# Side-chain edits in a minibinder against a Bacteroidota NlpC/P60 protein

The target is an NlpC/P60 domain-containing protein from Bacteroidota.

Target sequence: MAQTNRANYLAWLFFALLLSSCGTSKIQVKQKVKPPNTIAVEDLIDHAQSFLGTPYKWGGQSKKGIDCSGLIYSCFDAINLPVPRVTSELVKTGSKVAPRDLVPGDLVFFKTGKSRKKVNHVGLVIGQKDRGALFIHASTSKGVMISKLDEPYWHSTFITARRLIK

Starting binder sequence: QKLTQEEKDAYQDSVEANVKRQLKAGVSAKKIFKLAKKIAKKYPPPGIPKAMIIEGYDQLVDKYEDQ

This is the structural model for those sequences.
């Protein structure tokens, strides 16, 4: 019997999680009270930020090119939370959120361009700066970039926000 | 039968080229959207949702209308 020490494997995995021994008992207690969705949101945002500077490509969802809803789709796929691929369906997903209640992980929706009457653009809230939400999105002109919701253009084109991570 | 990734890319490139060409020829965005809806209903490629095709025309018009 080739005995791999199963207790040592489990202890090894636990020890790897506890390599930071500074405040170990306090850190374990505080980390146990953190909501699980905080880790998922961090992973979501990390994935989105890895796309910064990616050029815009209709129908794309890779580093070669990505569109606005493709960025959202790719980010949520990375955390195993399937979402619709197109903006017109995404805008109906999750719970409605007031702009002042936005948190990282929320989606923000916009109507851009001259002749549109409905939502055609989406971004992912990644944080806040100076009372305004920061969101990452695939801009048709500049590729994947971070913008501020309180900037006049984005403020005036904003339509609604949705929360998909509870 | 579903399209390969290469076939999807070619389709997407042809839509982009078509939008650029129509805008350069002076075709209005309204006319392009009307045609996009018709094409998406009548000739959808396998495995590409109709809503994605319509949104693609909308995004591509937005990209090139200012040029």
């Amino acid at each position: 019997m080739a005995q791999t020490n199963r207790a040592n494997y489990l202890a090894w995995l636990f020890f790897a999680l506890l390599l930071s021994s500074c405040g170990t008992s306090k850190i374990q207690v505080k980390q146990k009270v953190k909501p699980p969705n905080t880790i998922a949101v961090e992973d979501l945002i990390d994935h989105a930020q890895s796309f910064l500077g990616t050029p815009y490509k209709w129908g794309g969802q890779s580093k070669k090119g990505i569109d606005c809803s493709g960025l959202i789709y790719s980010c949520f796929d990375a955390i195993n939370l399937p979402v619709p691929r197109v903006t017109s369906e995404l805008v109906k997903t999750g719970s409605k959120v007031a702009p002042r209640d936005l948190v990282p992980g929320d989606l923000v929706f916009f109507k851009t361009g001259k002749s549109r009457k409905k939502v055609n653009h989406v971004g992912l809230v990644i944080g806040q700066k100076d009372r305004g939400a920061l969101f990452i999105h695939a801009s048709t002109s500049k590729g994947v970039m971070i913008s501020k919701l309180d900037e006049p253009y984005w403020h005036s084109t904003f339509i609604t926000a949705r929360r998909l991570i509870k | 039968q579903k399209l390969t990734q290469e076939e999807k890319d070619a389709y997407q490139d042809s839509v982009e080229a078509n939008v650029k060409r129509q805008l350069k020829a002076g075709v209005s965005a309204k006319k392009i959207f009307k045609l996009a809806k018709k094409i998406a209903k009548k000739y959808p490629p396998p495995g590409i949702p109709k809503a994605m095709i319509i949104e693609g025309y909308d995004q591509l018009v937005d990209k090139y209308e200012d040029q």

All structures here are computer models, and every effect on binding is predicted from them rather than measured.

## Helix 2 and the contacts with target W58 and T140

Trial 1 makes the edit A29L in binder helix 2, where alanine has no stable contact with the target. It is predicted to impair binding severely. The complex can no longer be modelled with confidence. Leucine may crowd its surroundings, but the contacts offer no explanation.

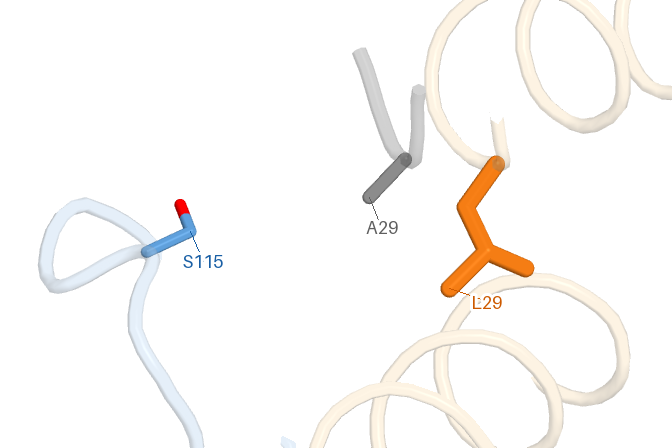
A29L is shown near target S115, with the old side chain gray, the new one orange and target residues blue. The close-ups each come from a single predicted structure, whose polar contacts are dashed; some don't hold up in repeat predictions, and the text doesn't count them.

In trial 2, V15Y replaces a helix 1 valine that rests against target W58. The edit is predicted to impair binding. No reliable pose emerges, perhaps because an aromatic ring is too large for the space beside the tryptophan.

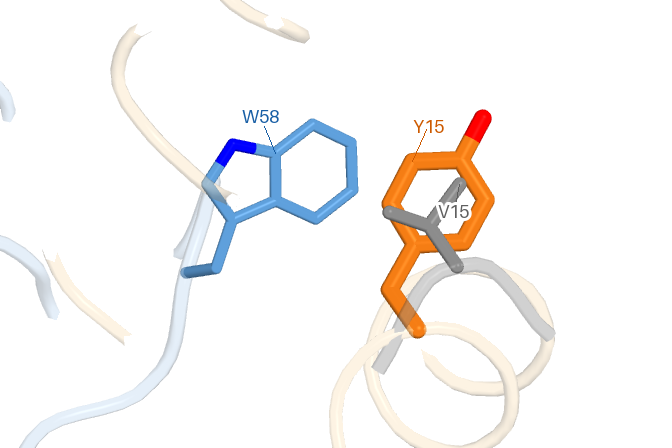
V15Y is shown with target W58.

Trial 3 tests K63F in helix 3, where the lysine lies against target T140. This is predicted to impair binding, and the binder's placement becomes uncertain. A rigid, nonpolar ring may be a poor substitute for a flexible chain with a charged tip.

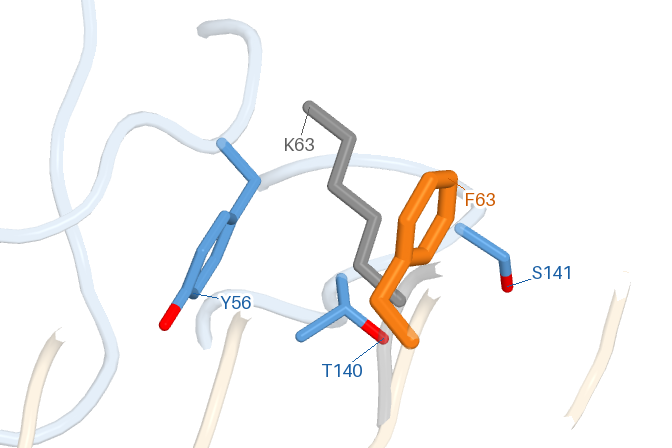
K63F is shown with target Y56, T140 and S141.

## Helix 3 along the target's loops

Trial 4 introduces M52F. The methionine touches target G59, R85 and V86 and makes a backbone hydrogen bond with target W58. The edit is predicted to improve binding and joins the running best. F52 loses that bond but packs against all four residues, suggesting that a broad ring fills the site better. Elsewhere, binder E55 gains a hydrogen bond to target S88, while binder Y11 and Q12 lose contact with target W58 and G59, respectively.

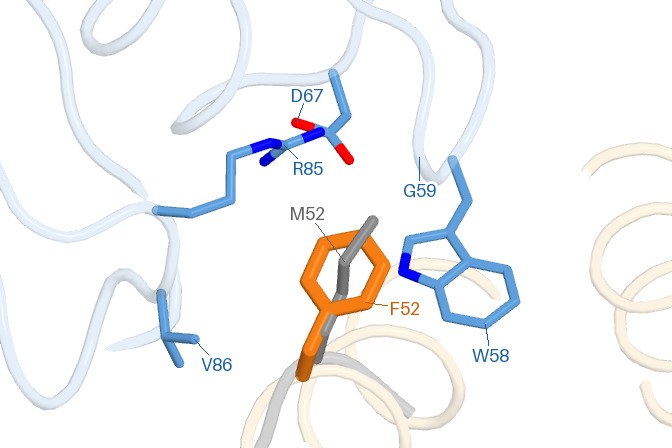
M52F is shown with target W58, G59, D67, R85 and V86.

In trial 5, E55D shortens a glutamate that packs against target V86 and T87 and hydrogen-bonds to T87 and S88, including their backbones. Predicted binding is essentially unchanged, and E55 stays. Aspartate gives up the packing and the bond to the T87 side chain but keeps the other bonds, which may suffice. Other contacts shift, with binder D62 moving from target T140 to T112 and G113.

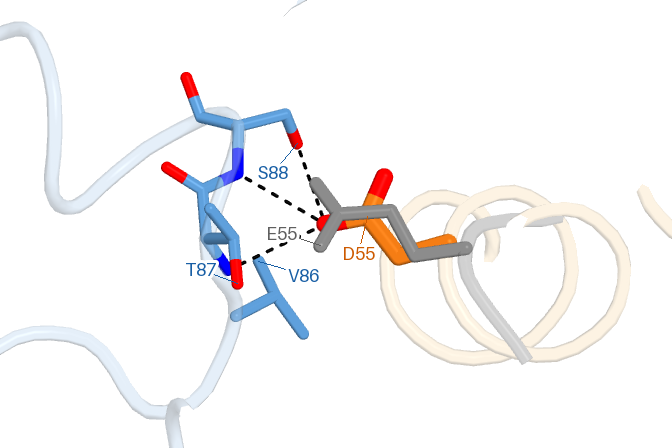
E55D is shown with target V86, T87 and S88.

Trial 6, D62E, lengthens an aspartate that hydrogen-bonds to target T140. It is predicted to improve binding and is carried forward. E62 instead bonds to and packs against target T112, although binder F33 loses contact with target R116. The extra methylene probably brings the carboxylate within comfortable reach of T112.

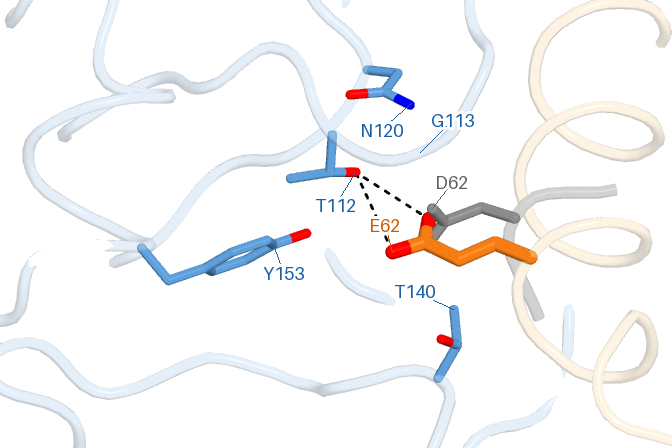
D62E is shown with target T112, G113, N120, T140 and Y153.

Trial 7 applies Y64H to a helix 3 tyrosine with no persistent target contact. The change is predicted to impair binding. Histidine has no such contact either, so the cause may lie in the binder's own packing.

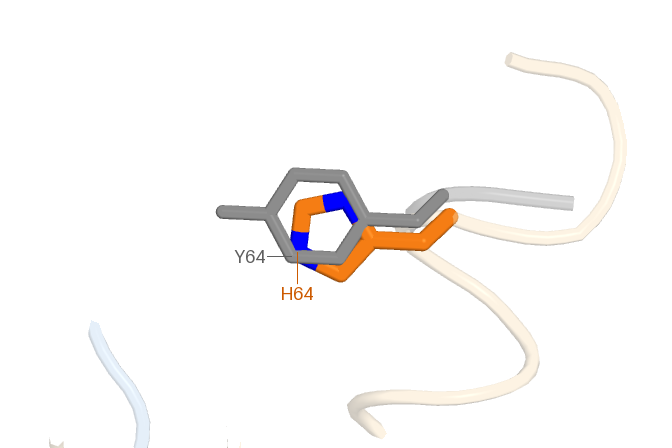
Y64H is shown with no target residue near enough to draw.

Trial 8 returns to the lysine against target T140 with K63L. Leucine is predicted to impair binding sharply, and it yields no dependable pose. Like phenylalanine, it removes both the charge and the slender, flexible chain, either of which may matter.

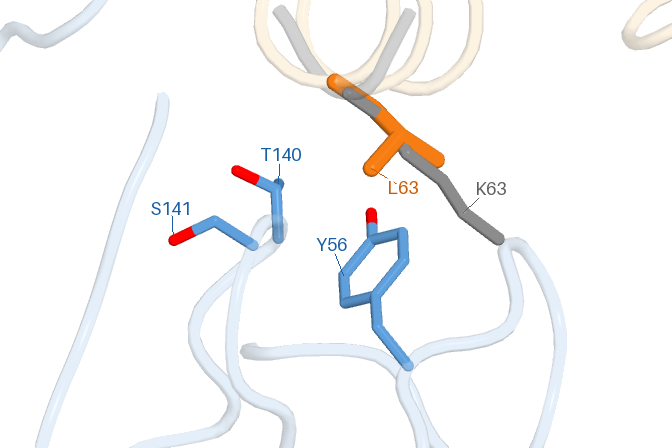
K63L is shown with target Y56, T140 and S141.

## Side chains facing target W58, T87 and K114

In trial 9, V15F again replaces the valine beside target W58. It is predicted to impair binding greatly, leaving the pose unresolved. Tyrosine and phenylalanine share a ring, which points to bulk rather than the tyrosine hydroxyl as the difficulty.

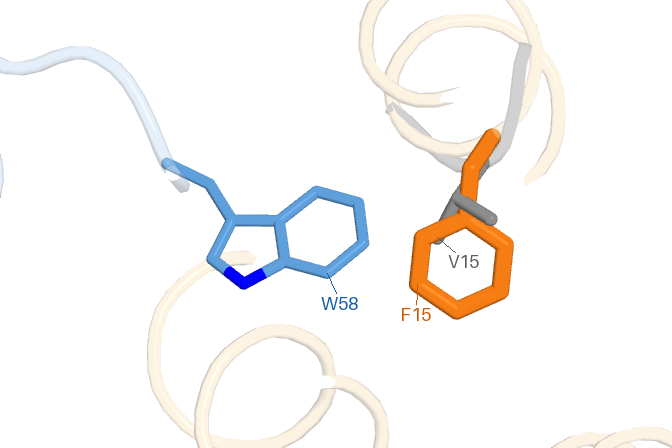
V15F is shown with target W58.

Trial 10 makes E55S, replacing the glutamate that engages target V86, T87 and S88. The edit is predicted to impair binding severely, and no trustworthy complex results. Since aspartate is tolerated, serine probably lacks the carboxylate or the minimum reach needed to bond to this segment.

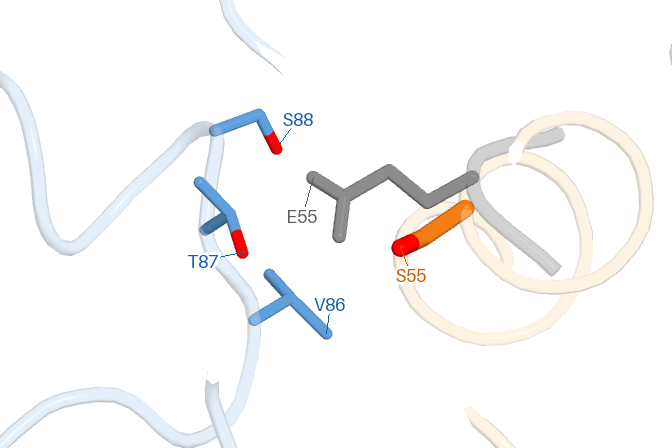
E55S is shown with target V86, T87 and S88.

Trial 11 tests E65R near the end of helix 3, where glutamate forms a salt bridge with target K114. The charge reversal is predicted to impair binding. R65 only grazes K114, and binder E55 loses its packing against target V86. Repulsion between the two positive side chains is a likely cause.

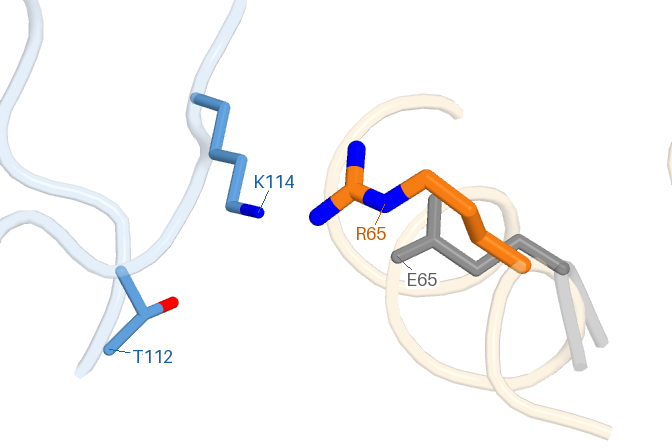
E65R is shown with target T112 and K114.

## The surface around target W58

In trial 12, Q12S shortens a helix 1 glutamine that lies against target W58. The edit is predicted to improve binding and enters the running best. S12 keeps the packing and adds a hydrogen bond to the W58 backbone, while binder E65 gains packing against target K114. The short side chain appears to hold its hydroxyl at a suitable distance from the loop.

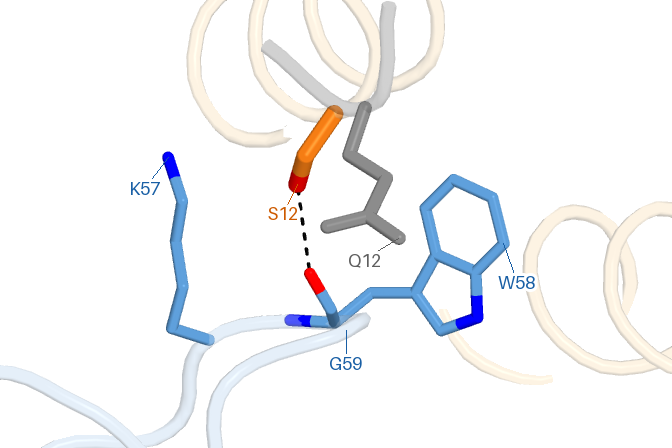
Q12S is shown with target K57, W58 and G59.

Trial 13, F52M, restores methionine in place of the ring that touches target W58, G59, R85 and V86. The reversion is predicted to impair binding strongly. M52 recovers its backbone hydrogen bond with W58 but does not pack against it, which suggests that the ring's packing is worth more than that bond.

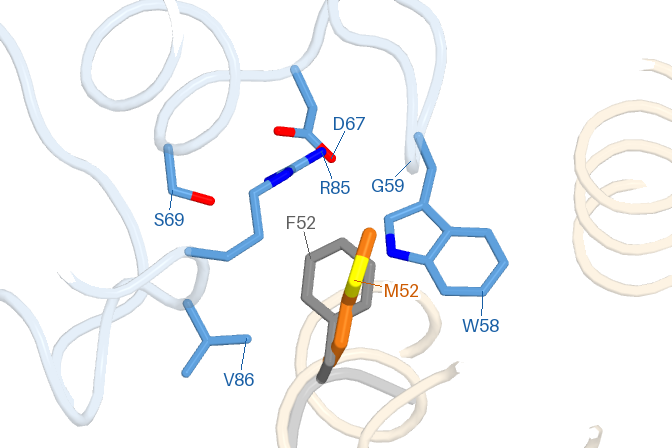
F52M is shown with target W58, G59, D67, S69, R85 and V86.

Trial 14 introduces S12E at the serine that touches target W58 and bonds to its backbone. Glutamate is predicted to impair binding by a wide margin. It packs against target W58 and G59 but loses the hydrogen bond. Unlike serine, it probably cannot donate to a backbone carbonyl, and it places a charge against the tryptophan.

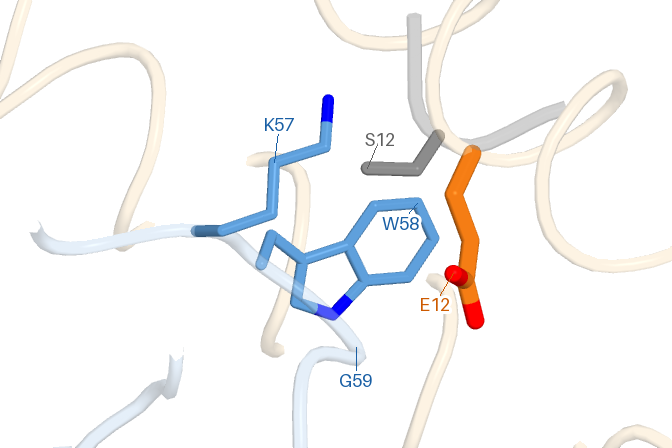
S12E is shown with target K57, W58 and G59.

In trial 15, Y11L replaces a helix 1 tyrosine that, in the running best, again contacts target W58. This is predicted to impair binding. The binder shifts, and L11 lies against target W12 instead. Leucine may offer too little flat surface to maintain the original placement.

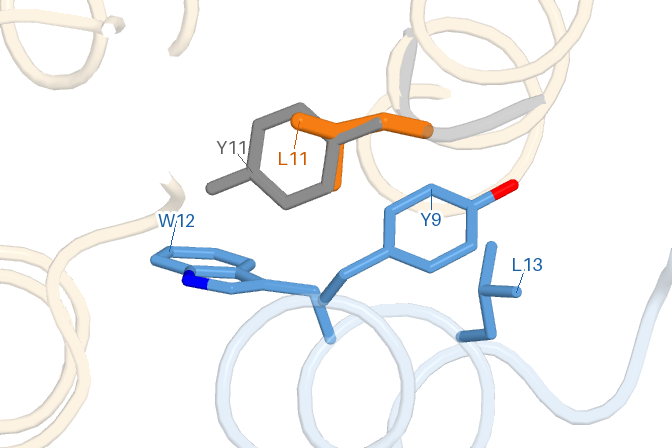
Y11L is shown with target Y9, W12 and L13, with the old binder overlaid on the new pose.

Trial 16, F52A, removes the ring that lies against target W58, G59, R85 and V86. It is predicted to impair binding severely. Alanine reaches only V86, presumably leaving most of the site empty.

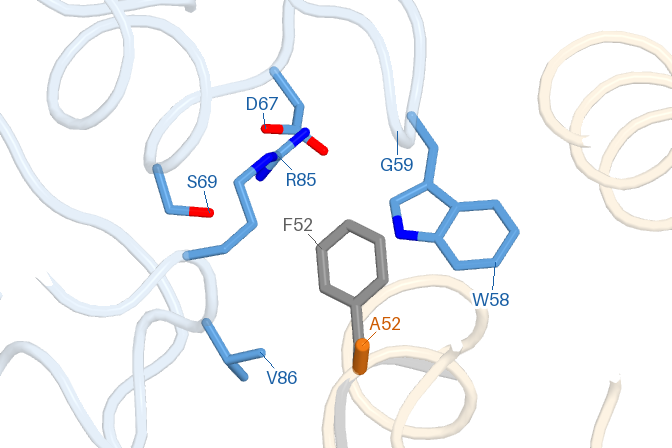
F52A is shown with target W58, G59, D67, S69, R85 and V86.

Trial 17 replaces the same ring, with the same four partners, through F52T. Threonine is predicted to impair binding greatly, and the model settles on no convincing pose. A short, polar side chain probably cannot span the site, and its branching also suits a helix poorly.

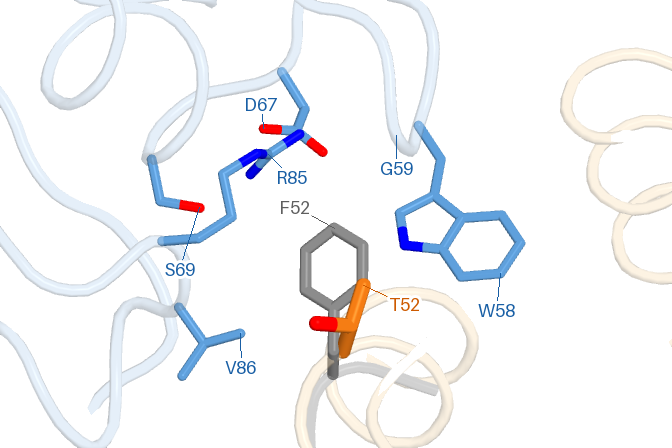
F52T is shown with target W58, G59, D67, S69, R85 and V86.

In trial 18, Y11F removes only the hydroxyl from the tyrosine against target W58. The edit is predicted to impair binding. F11 still touches W58, and binder Q59 gains contact with target Y56. The hydroxyl therefore seems to matter, although the contacts do not reveal why.

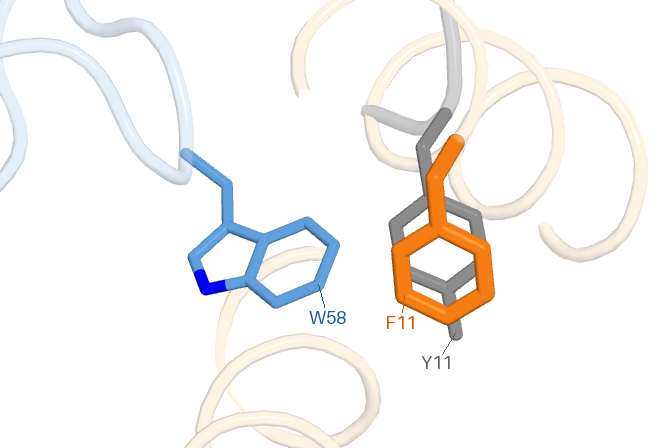
Y11F is shown with target W58.

## The contact with target K114

Trial 19 makes E65L, replacing the glutamate that packs against target K114 and forms a salt bridge with it. Predicted binding stays about the same, and E65 is retained. Leucine keeps only the packing. The salt bridge thus appears dispensable, and the result with arginine more likely reflects the added positive charge.

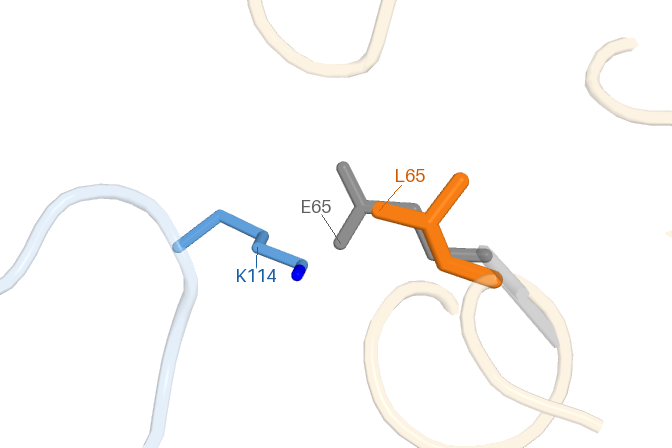
E65L is shown with target K114.

## The complete interface

The best design overall carries M52F, D62E and Q12S. Its interface is modelled with confidence, and it is predicted to bind far better than the starting design.

Final binder sequence: QKLTQEEKDAYSDSVEANVKRQLKAGVSAKKIFKLAKKIAKKYPPPGIPKAFIIEGYDQLVEKYEDQ

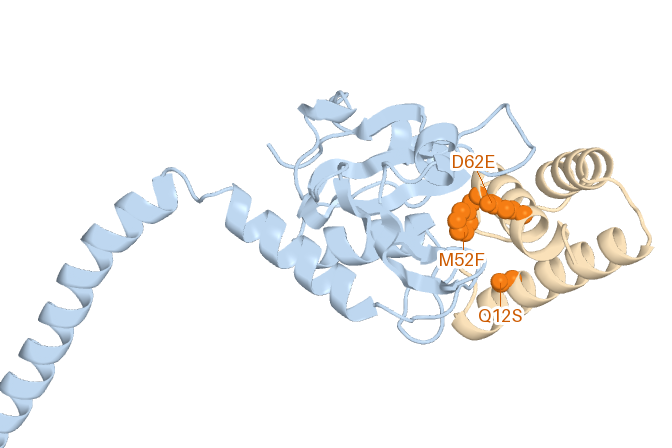
The final complex is shown with the target pale blue, the binder pale orange and the side chains that differ from the start as orange spheres.

The predictions favor a binder that gathers closely around target W58. Binder position 52 does best with phenylalanine, which spans target W58, G59, R85 and V86, whereas methionine, alanine and threonine fall well short. Position 12 favors a small serine that bonds to the W58 backbone over the longer glutamine or glutamate. Position 11 prefers tyrosine to phenylalanine or leucine, and position 15 prefers compact valine to an aromatic ring.

Along helix 3, the predictions favor a carboxylate of either length at position 55, facing target T87 and S88, and a glutamate at 62 that reaches target T112. Position 63, against target Y56 and T140, prefers lysine to the hydrophobic residues tried. Position 65 accepts glutamate or leucine beside target K114, but a positive charge there is best avoided.

The final model also pairs binder D13 with target K57, F33 with K114, D58 with S115 and N120, Q59 with Y56 and N120, and L60 with W58, although no trial tests these binder positions. Residues without steady target contacts also need care, since the predictions favor keeping binder A29 over leucine and Y64 over histidine.